Designing a minibinder against a Nonlabens VHS domain-containing protein

A lone tryptophan sits at one end of the binding site on our target, a VHS domain-containing protein from Nonlabens. Beyond its broad ring stretches a mostly helical surface of nonpolar and charged side chains.

Target sequence: MDIEHIKADLALRVQNLMASRRKANSTIPLKTWKDKVADADNLVKKVYETLYEILQTNGIEFSSNKELDGLISMLEPSVNDIIIKNIED

Starting binder, 68 residues: MTEKEKSILQGYELAQAFIKSLTPEQRADFLANPEANAKEVGKIFAGIGKELFRDRMSKKLNKKEKEQ

Co-folded model of the target and the binder:
Amino acid sequence: MDIEHIKADLALRVQNLMASRRKANSTIPLKTWKDKVADADNLVKKVYETLYEILQTNGIEFSSNKELDGLISMLEPSVNDIIIKNIED
Amino acid sequence: MTEKEKSILQGYELAQAFIKSLTPEQRADFLANPEANAKEVGKIFAGIGKELFRDRMSKKLNKKEKEQ
């Protein structure tokens, strides 16, 4: 399992995702903080969907939920950093 | 620190990033009812994306085991 490759691929895909979202938002701006928090929540969900796709493409498999929890723990700090960076920007 | 406490702190970090991203007009509106609005933001960032991801991966694992 190449964790550093997964992290790098996620960061790149999120960067591309954010470029598309910024373009859409500059066309139709988010007016209220409630609209903006809903957009940020959607971003969080899309980041995890993207992570799922990366793991599927790389054929990453687990024999147990314990191994899954271990993987989540290894990735979570990097996933959170990616999300926070793209929200604050 | 427990897992629950870690999850709460991570949600708090996301909420702080979100508040920093607000325009002055959005922030003023948020601060009109700060306690309720902060609680609502915290609920939204309570790790639902991570839970959906974990649930999807867990279902994939269980499905594969049954195909054996």
């Amino acid at each position: 399992m190449d964790i550093e490759h997964i992290k790098a691929d996620l960061a790149l895909r999120v960067q591309n995702l954010m470029a598309s979202r910024r373009k859409a938002n500059s066309t139709i701006p988010l007016k209220t903080w409630k609209d903006k928090v809903a957009d940020a929540d959607n971003l969080v969900k899309k980041v995890y969907e993207t992570l799922y796709e990366i793991l599927q493409t790389n054929g990453i498999e687990f024999s147990s939920n314990k191994e899954l929890d271990g993987l989540i723990s290894m990735l979570e700090p990097s996933v959170n950093d990616i999300i926070i960076k793209n929200i604050e920007d | 620190m427990t897992e629950k406490e870690k999850s709460i702190l991570q949600g708090y970090e996301l909420a702080q990033a979100f508040i920093k991203s607000l325009t002055p007009e959005q922030r003023a509106d948020f601060l009109a009812n700060p306690e309720a609005n902060a609680k609502e933001v915290g609920k939204i960032f309570a790790g639902i994306g991570k839970e959906l991801f974990r649930d999807r991966m867990s279902k994939k694992l269980n499905k594969k085991e049954k195909e054996q």

The binder has four helices. The first three gather around the target's Trp33, with helix 1 also reaching its Ile83, Ile84 and Ile87, while helix 4 lies along its Tyr48, Tyr52 and Phe62. Each design mutates the best one so far, called the parent sequence, and is compared with it. All structures and binding effects here are computed estimates that only experiments could confirm.

The first design combines F18W, F30V, I44Y and F53I. The binder's Phe18 and Phe30 touch target Trp33, Ile44 meets target Val37 and Asp41, and Phe53 nestles among the target's Tyr48, Leu51, Tyr52, Leu55 and Ile72. The result is a large predicted loss. The binder cannot be placed reliably, so its new contacts are unknown, but shrinking two rings while enlarging other side chains may spoil the fit.

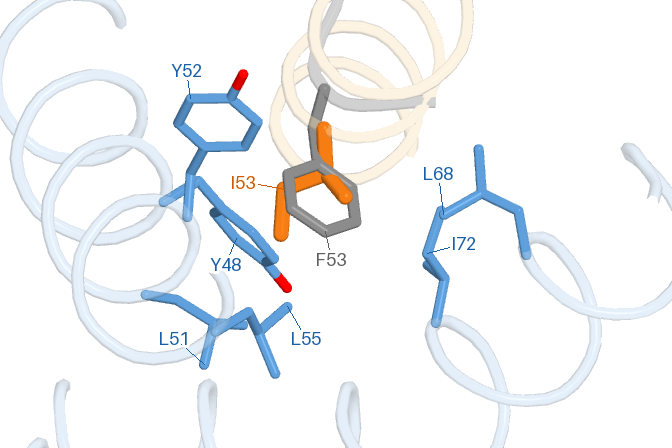
F53I beside target Tyr48, Tyr52 and Ile72, with the old side chain gray, the new one orange and target residues blue. Dashes in these pictures mark polar contacts in a single prediction; the discussion ignores those that don't recur across predictions.

Next come K20R, L22Q, V41A and L52I. In the binder, Lys20 forms a salt bridge with target Glu88, Leu22 and Val41 flank target Trp33, and Leu52 grazes target Lys45. Predicted affinity falls, and again no trustworthy arrangement emerges. A polar glutamine and a small alanine plausibly give the tryptophan poorer cover.

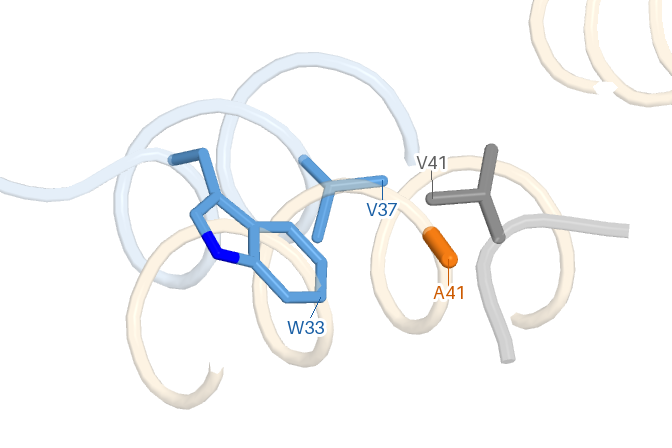
V41A, overlaid on the parent's pose, near target Trp33 and Val37.

Q10L, D29N, E40A and K50R all replace polar residues. Binder Gln10 meets target Glu76 and Asn80, while Asp29 and, faintly, Glu40 touch target Trp33. Lys50 lies along the target's Tyr48 and Ile72 and pairs with its Glu76. The set is predicted to be very damaging. With no dependable model of the complex, the cause stays open.

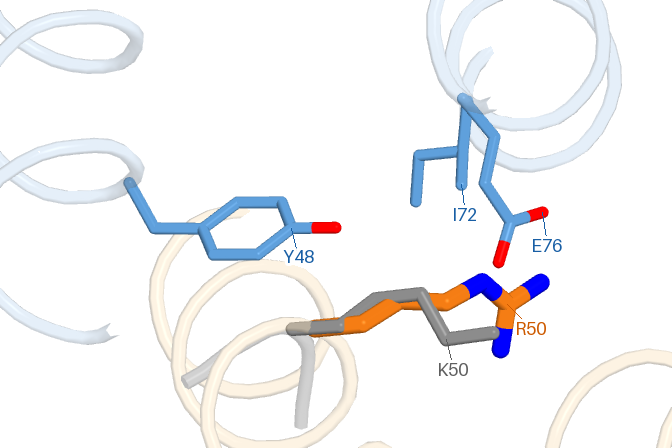
K50R with target Tyr48, Ile72 and Glu76.

Another design brings L14Y, I48S and R56L. Leu14 in helix 1 touches target Ile83 and Ile84, Ile48 in a binder loop brushes target Lys45, and Arg56 in helix 4 rests on target Tyr52. The modelled interface improves, and all three mutations enter the parent sequence. Tyr14 additionally reaches the target's Val44 and Ile87 and hydrogen-bonds to its Asn80, a setting that seems suited to a ring with a polar tip. Ser48 hydrogen-bonds to target Asp41, and Leu56 keeps the tyrosine contact. Any of them could contribute.

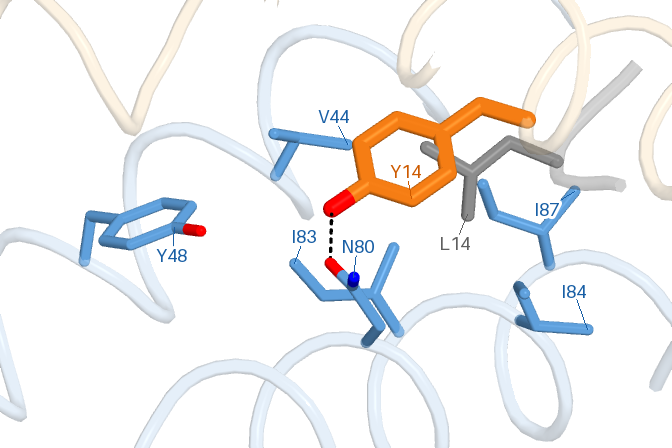
L14Y among target Val44, Asn80, Ile83, Ile84 and Ile87.

A17F, K20R, L22F and E40D follow. Binder Ala17 sits against target Ile84, Ile87 and Glu88, and Lys20 pairs with that glutamate. Leu22 touches target Trp33, which Glu40 only skims. Together they are predicted to be harmful. Arg20 keeps the salt bridge and Phe22 adds target Lys36, but Phe17 retains only target Ile84, and the binder's Tyr14 loses its hydrogen bond and some packing. A ring at position 17 may crowd helix 1 out of place.

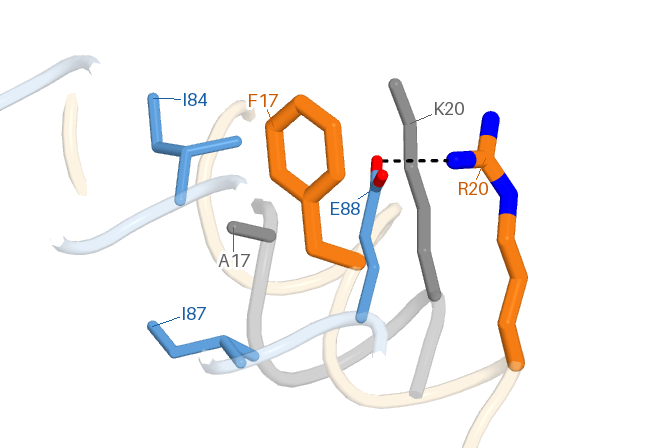
A17F and K20R beside target Ile84, Ile87 and Glu88.

L61N changes a single leucine near the end of helix 4, which in the current parent only grazes target Phe62. This is predicted to be advantageous and is carried forward. Asn61 sits more closely against that ring, and binder Arg54 regains a contact with target Ile72. The smaller, polar side chain may let the helix settle better.

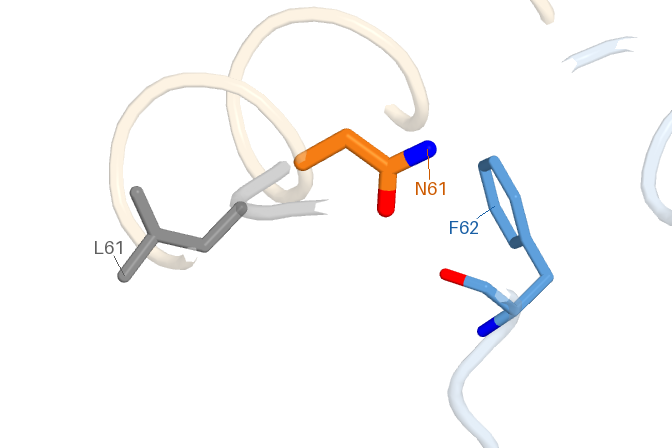
L61N next to target Phe62.

L56R returns the binder's leucine on target Tyr52 to the original arginine. The modelled interface deteriorates. Arg56 still touches the tyrosine, though binder Leu52 loses target Glu49. Leucine probably offers the ring a better nonpolar surface, suggesting that it contributed to the earlier gain.

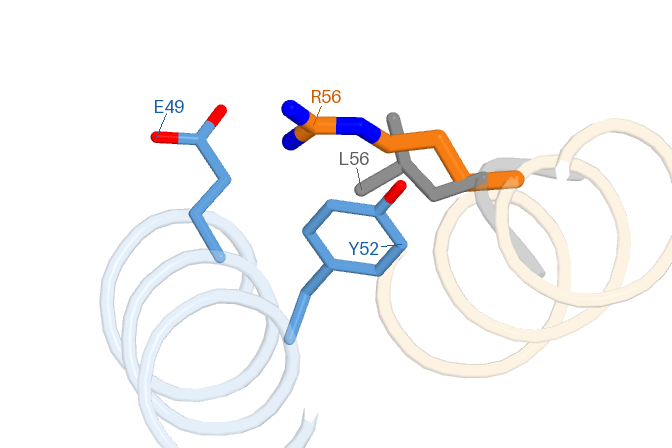
L56R with target Glu49 and Tyr52.

K60A removes a helix 4 lysine that hydrogen-bonds to the target's Gln56 and the backbone of its Ile60. The mutation is predicted to be tolerated, with essentially no change, and the parent sequence stays. Ala60 touches target Tyr52, and binder Asn61 gains a hydrogen bond to the backbone of target Phe62, perhaps offsetting the lost bonds.

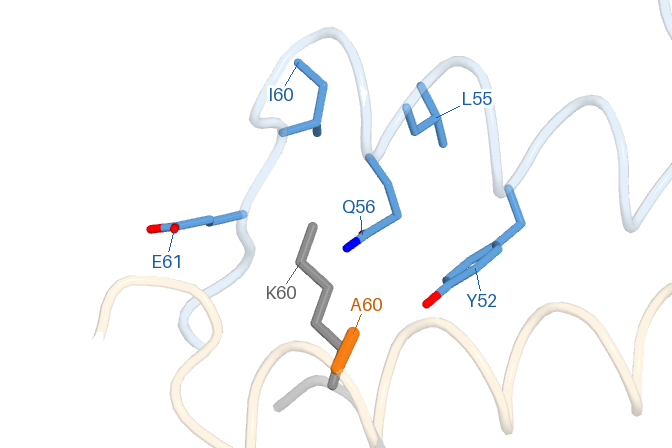
K60A near target Tyr52, Gln56 and Ile60.

Consider K20E, D29P and L52D. Binder Lys20 pairs with target Glu88, Asp29 hydrogen-bonds to target Trp33, and Leu52 lies against target Lys45 and Glu49. Predicted affinity falls sharply. Glu20 now faces a like charge, Pro29 hardly reaches the tryptophan, and Asp52 has no lasting contact. Repulsion, lost packing and a proline in helix 2 are all plausible causes.

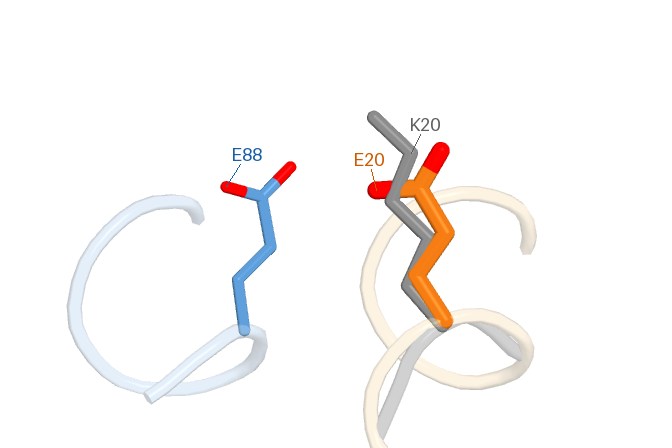
K20E opposite target Glu88.

Y14I puts isoleucine in place of the binder tyrosine that spans target Val44, Asn80, Ile83, Ile84 and Ile87. A predicted loss follows. Of those partners, Ile14 keeps only Ile83. Nonpolar character alone is apparently no substitute for the tyrosine's reach and hydrogen bond.

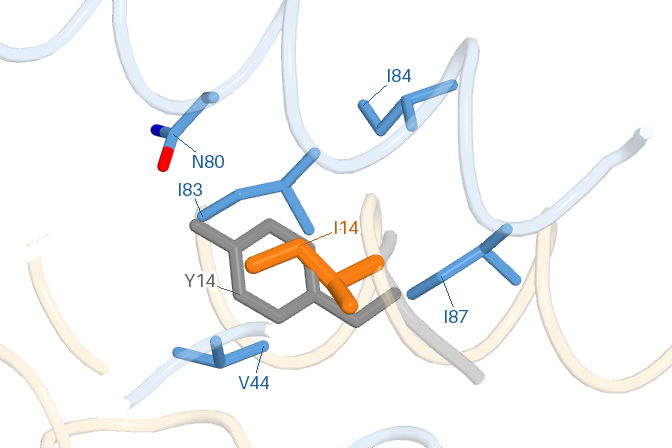
Y14I among target Val44, Asn80, Ile83, Ile84 and Ile87.

M57I, K60A, K63L and K64P alter helix 4 and the tail beyond it. Met57 touches target Tyr52, Leu55, Phe62 and Leu68, and Lys60 bonds to target Gln56 and Ile60. Lys63 has no regular partner, while Lys64 pairs with target Glu61. The combination is predicted to be helpful and becomes the parent sequence. Ile57 keeps most of the methionine's contacts, Leu63 lies along the target loop from Phe62 to Ser64, and the backbone of Pro64 hydrogen-bonds to target Asn65. Since K60A alone is neutral, the gain may come from the tail's new hold on this loop.

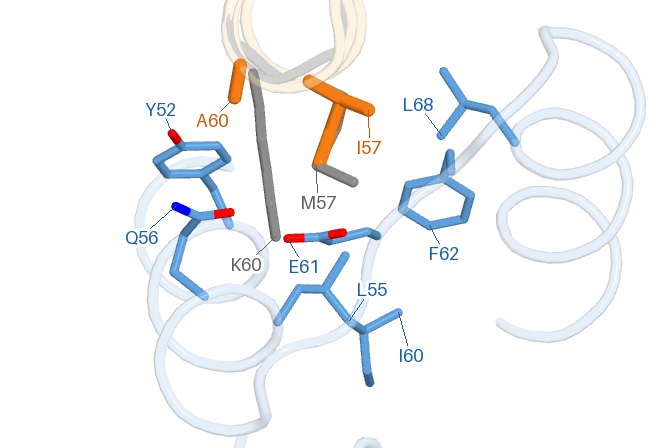
M57I and K60A with target Tyr52, Leu55, Gln56, Phe62 and Leu68.

The next design carries L56R, N61L and K66G. Binder Leu56 covers target Tyr52, Asn61 bonds to the backbone of target Phe62, and Lys66 pairs with target Asp69. Here the modelled interface deteriorates badly. Arg56 and Leu61 still touch their aromatic partners, but the backbone bond and salt bridge vanish. Both reversions restore residues that fare worse in single comparisons, and glycine may loosen the tail further.

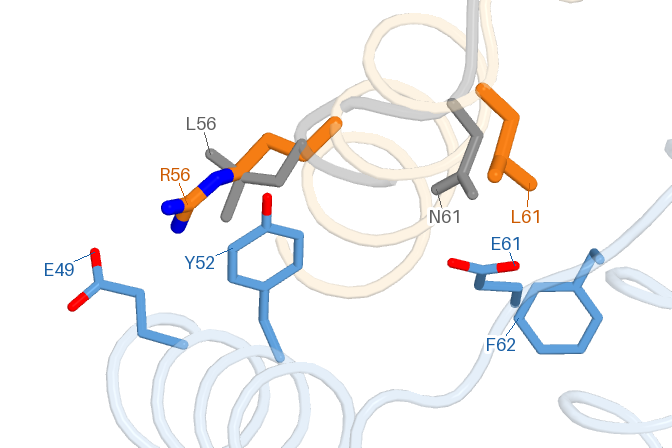
N61L and L56R near target Tyr52, Glu61 and Phe62.

E13L, G42V, S58A and K66E sit at the margins. Binder Glu13 skims target Ile84, Gly42 has no stable target contact, Ser58 brushes target Asn65, and Lys66 has its salt bridge to target Asp69. The outcome is a predicted gain, and all four are kept. Glu66 touches target Asn65 but lies near the aspartate's like charge, and the others add no contacts, so the interface does not explain the result. Effects within the binder's own fold are possible.

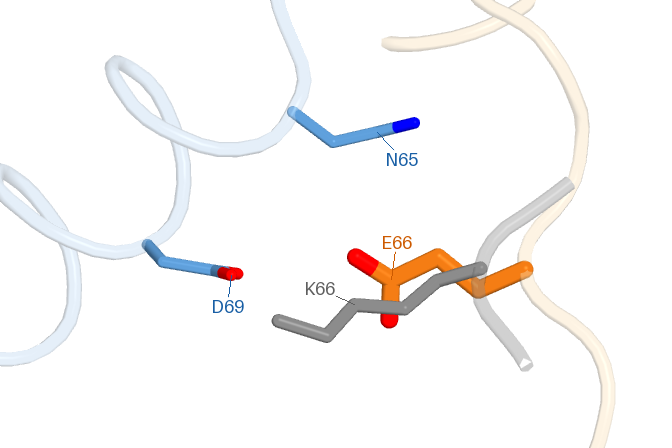
K66E beside target Asn65 and Asp69.

With F30N, E40K and F53Q, two rings become amides and a charge flips. Binder Phe30 touches target Trp33, Glu40 has no consistent partner, and Phe53 fills the patch around target Tyr48, Leu51 and Ile72. This is predicted to be severely harmful, and no reliable complex results. As in the first design, which replaces the same rings, lost nonpolar packing is the likely reason.

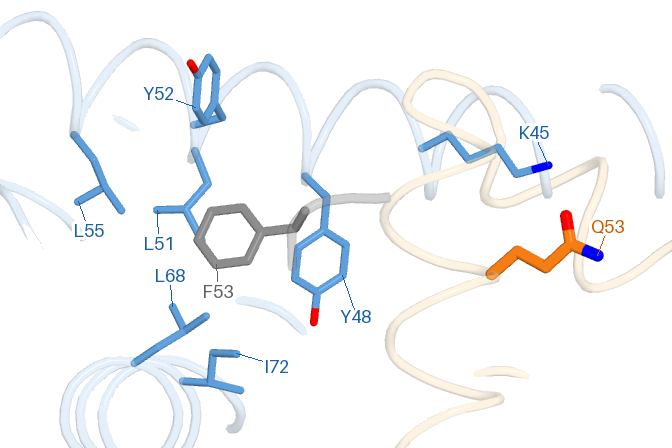
F53Q, overlaid on the parent's pose, among target Tyr48, Leu51, Tyr52, Leu55 and Ile72.

K6R, Q10T, Y14R and N61Y come next. Binder Lys6 and Gln10 lightly touch the area around target Glu76, Tyr14 spans target Asn80 and the nearby isoleucines, and Asn61 holds target Glu61 and Phe62. Predicted affinity falls steeply. Arg14 keeps the hydrogen bond but loses target Val44 and Ile84, while Tyr61 trades its backbone bond with target Phe62 for bonds to target Gln56 and Ile60. Placing a charge among the isoleucines may be part of the cost.

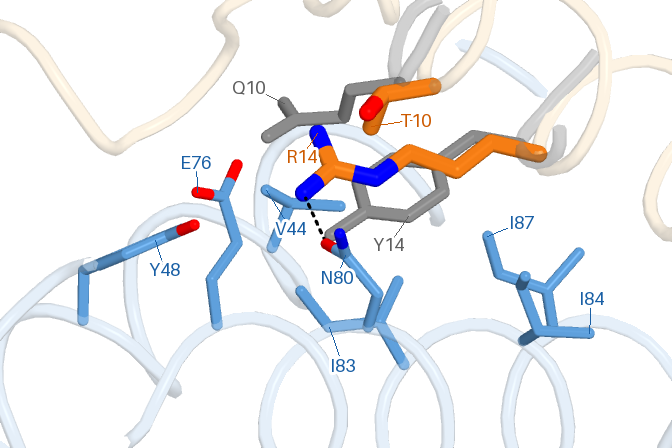
Y14R and Q10T with target Val44, Glu76, Asn80, Ile83, Ile84 and Ile87.

R54W replaces a helix 4 arginine that pairs with target Asp69 and leans on target Ile72. On its own, it produces a large predicted loss. Trp54 touches the target's Asn65, Leu68, Asp69 and Ile72 but cannot form the salt bridge. Broader contact apparently fails to repay the lost charge pairing, and the bulky ring may also disturb the tail.

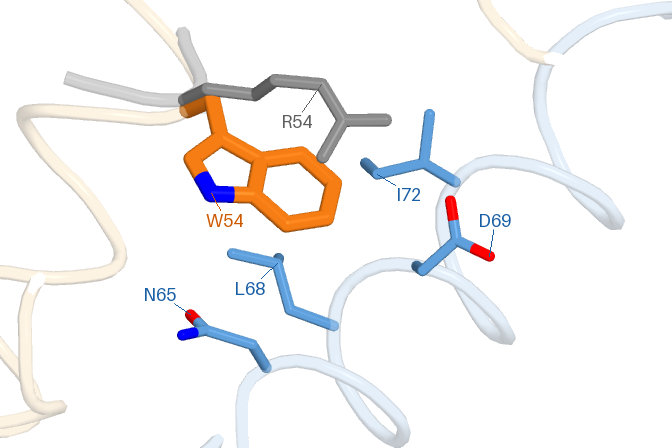
R54W against target Asn65, Leu68, Asp69 and Ile72.

Now take L13F, F30I, L63F and E66R. Binder Leu13 grazes target Ile84, Phe30 meets target Trp33, Leu63 follows the target loop from Phe62 to Asn65, and Glu66 sits by target Asn65 and Asp69. The design is predicted to be damaging. Yet Phe63 adds target Leu68, Arg66 makes a salt bridge with the aspartate, and Ile30 still touches the tryptophan. The contacts offer no clear explanation, though losing the ring at position 30 could matter.

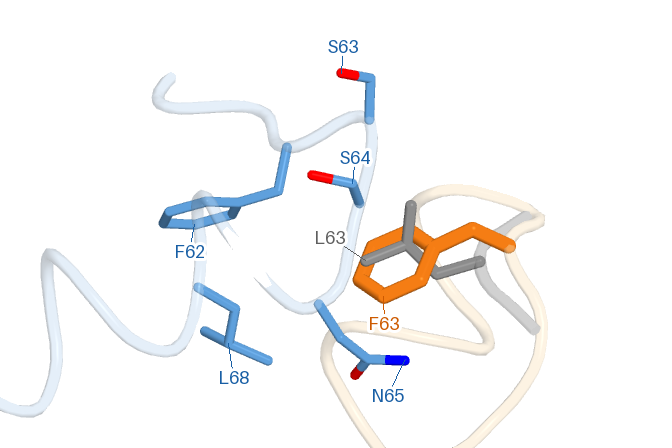
L63F along target Phe62, Ser63, Ser64, Asn65 and Leu68.

S21Y, R54N and P64L each change a residue with a polar link. The backbones of binder Ser21 and Pro64 bond to target Lys36 and Asn65 respectively, and Arg54 pairs with target Asp69. The modelled interface deteriorates greatly. Tyr21 gains hydrogen bonds to the target's Arg21, Asn25 and Asp39, but Asn54 and Leu64 lose their hold on the target. This fits an important role for the binder's arginine, although the proline may count too.

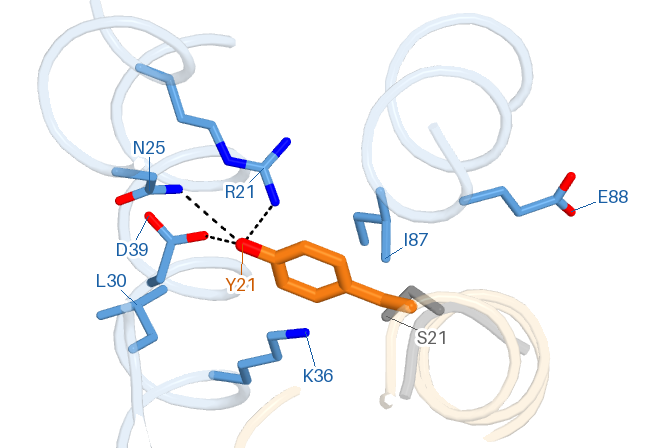
S21Y near target Arg21, Asn25, Lys36 and Asp39.

Y14L, Q26Y, K50H and L56T range across the interface. Binder Tyr14 covers the patch around target Asn80, and Gln26 bonds to the backbone of target Leu30 and Lys31. Lys50 pairs with target Glu76, and Leu56 rests on target Tyr52. Predicted affinity falls. Leu14 reaches only target Ile83 and Ile84, Tyr26 loses the bond to target Lys31, and His50 and Thr56 make little or no contact. Several weakened interactions probably add up.

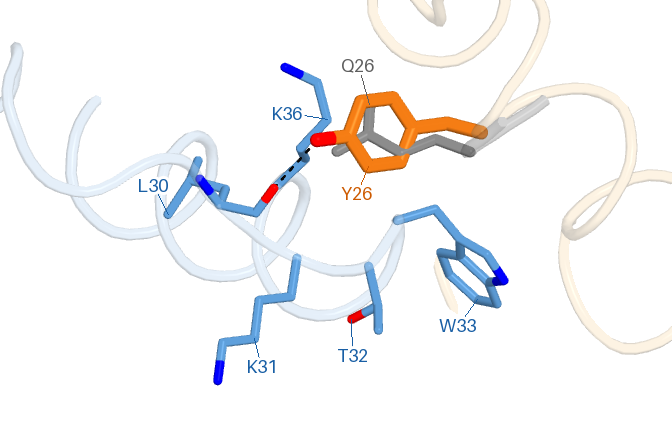
Q26Y with target Leu30, Lys31, Thr32, Trp33 and Lys36.

The best design overall carries E13L, L14Y, G42V, I48S, R56L, M57I, S58A, K60A, L61N, K63L, K64P and K66E. It represents a large predicted gain over the start, and its interface is modelled with confidence.

Final binder: MTEKEKSILQGYLYAQAFIKSLTPEQRADFLANPEANAKEVVKIFAGSGKELFRDLIAKANNLPEEEQ

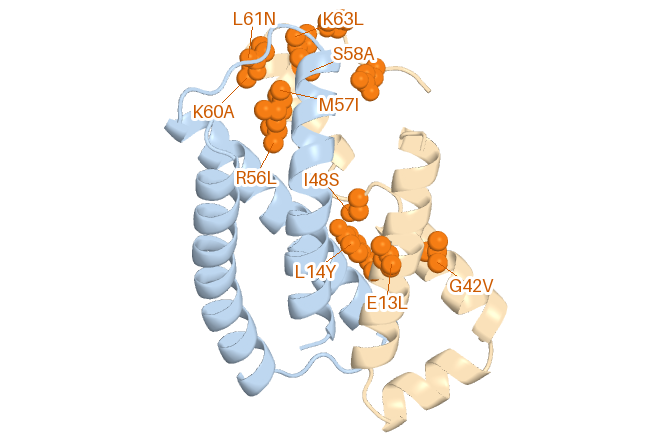
The final complex, with the target pale blue, the binder pale orange and side chains that differ from the start as orange spheres.

What does this target want from a binder? Judging from single mutations, the predictions favor tyrosine at binder position 14, spanning the target's isoleucines and bonding to its Asn80, and arginine at 54, opposite its Asp69. They also favor leucine at 56 on target Tyr52 and asparagine at 61 beside target Phe62. The lysine at 60 appears dispensable.

With less certainty, because the mutations come in groups, the predictions favor phenylalanine at binder position 53 in the patch around target Tyr48, and a nonpolar collar for target Trp33 made of binder Phe18, Leu22, Phe30 and Val41. The same goes for a small residue at 17, lysines at 20 and 50 facing target Glu88 and Glu76, serine at 48 by target Asp41, and leucine and proline at 63 and 64 along the target's loop.

They disfavor replacing the interface rings with smaller or charged side chains, crowding position 17, and putting an acid opposite target Glu88. Extra contacts alone are a poor guide: the predictions prefer the binder's Arg54, with its complementary charge, to a tryptophan that touches more of the target.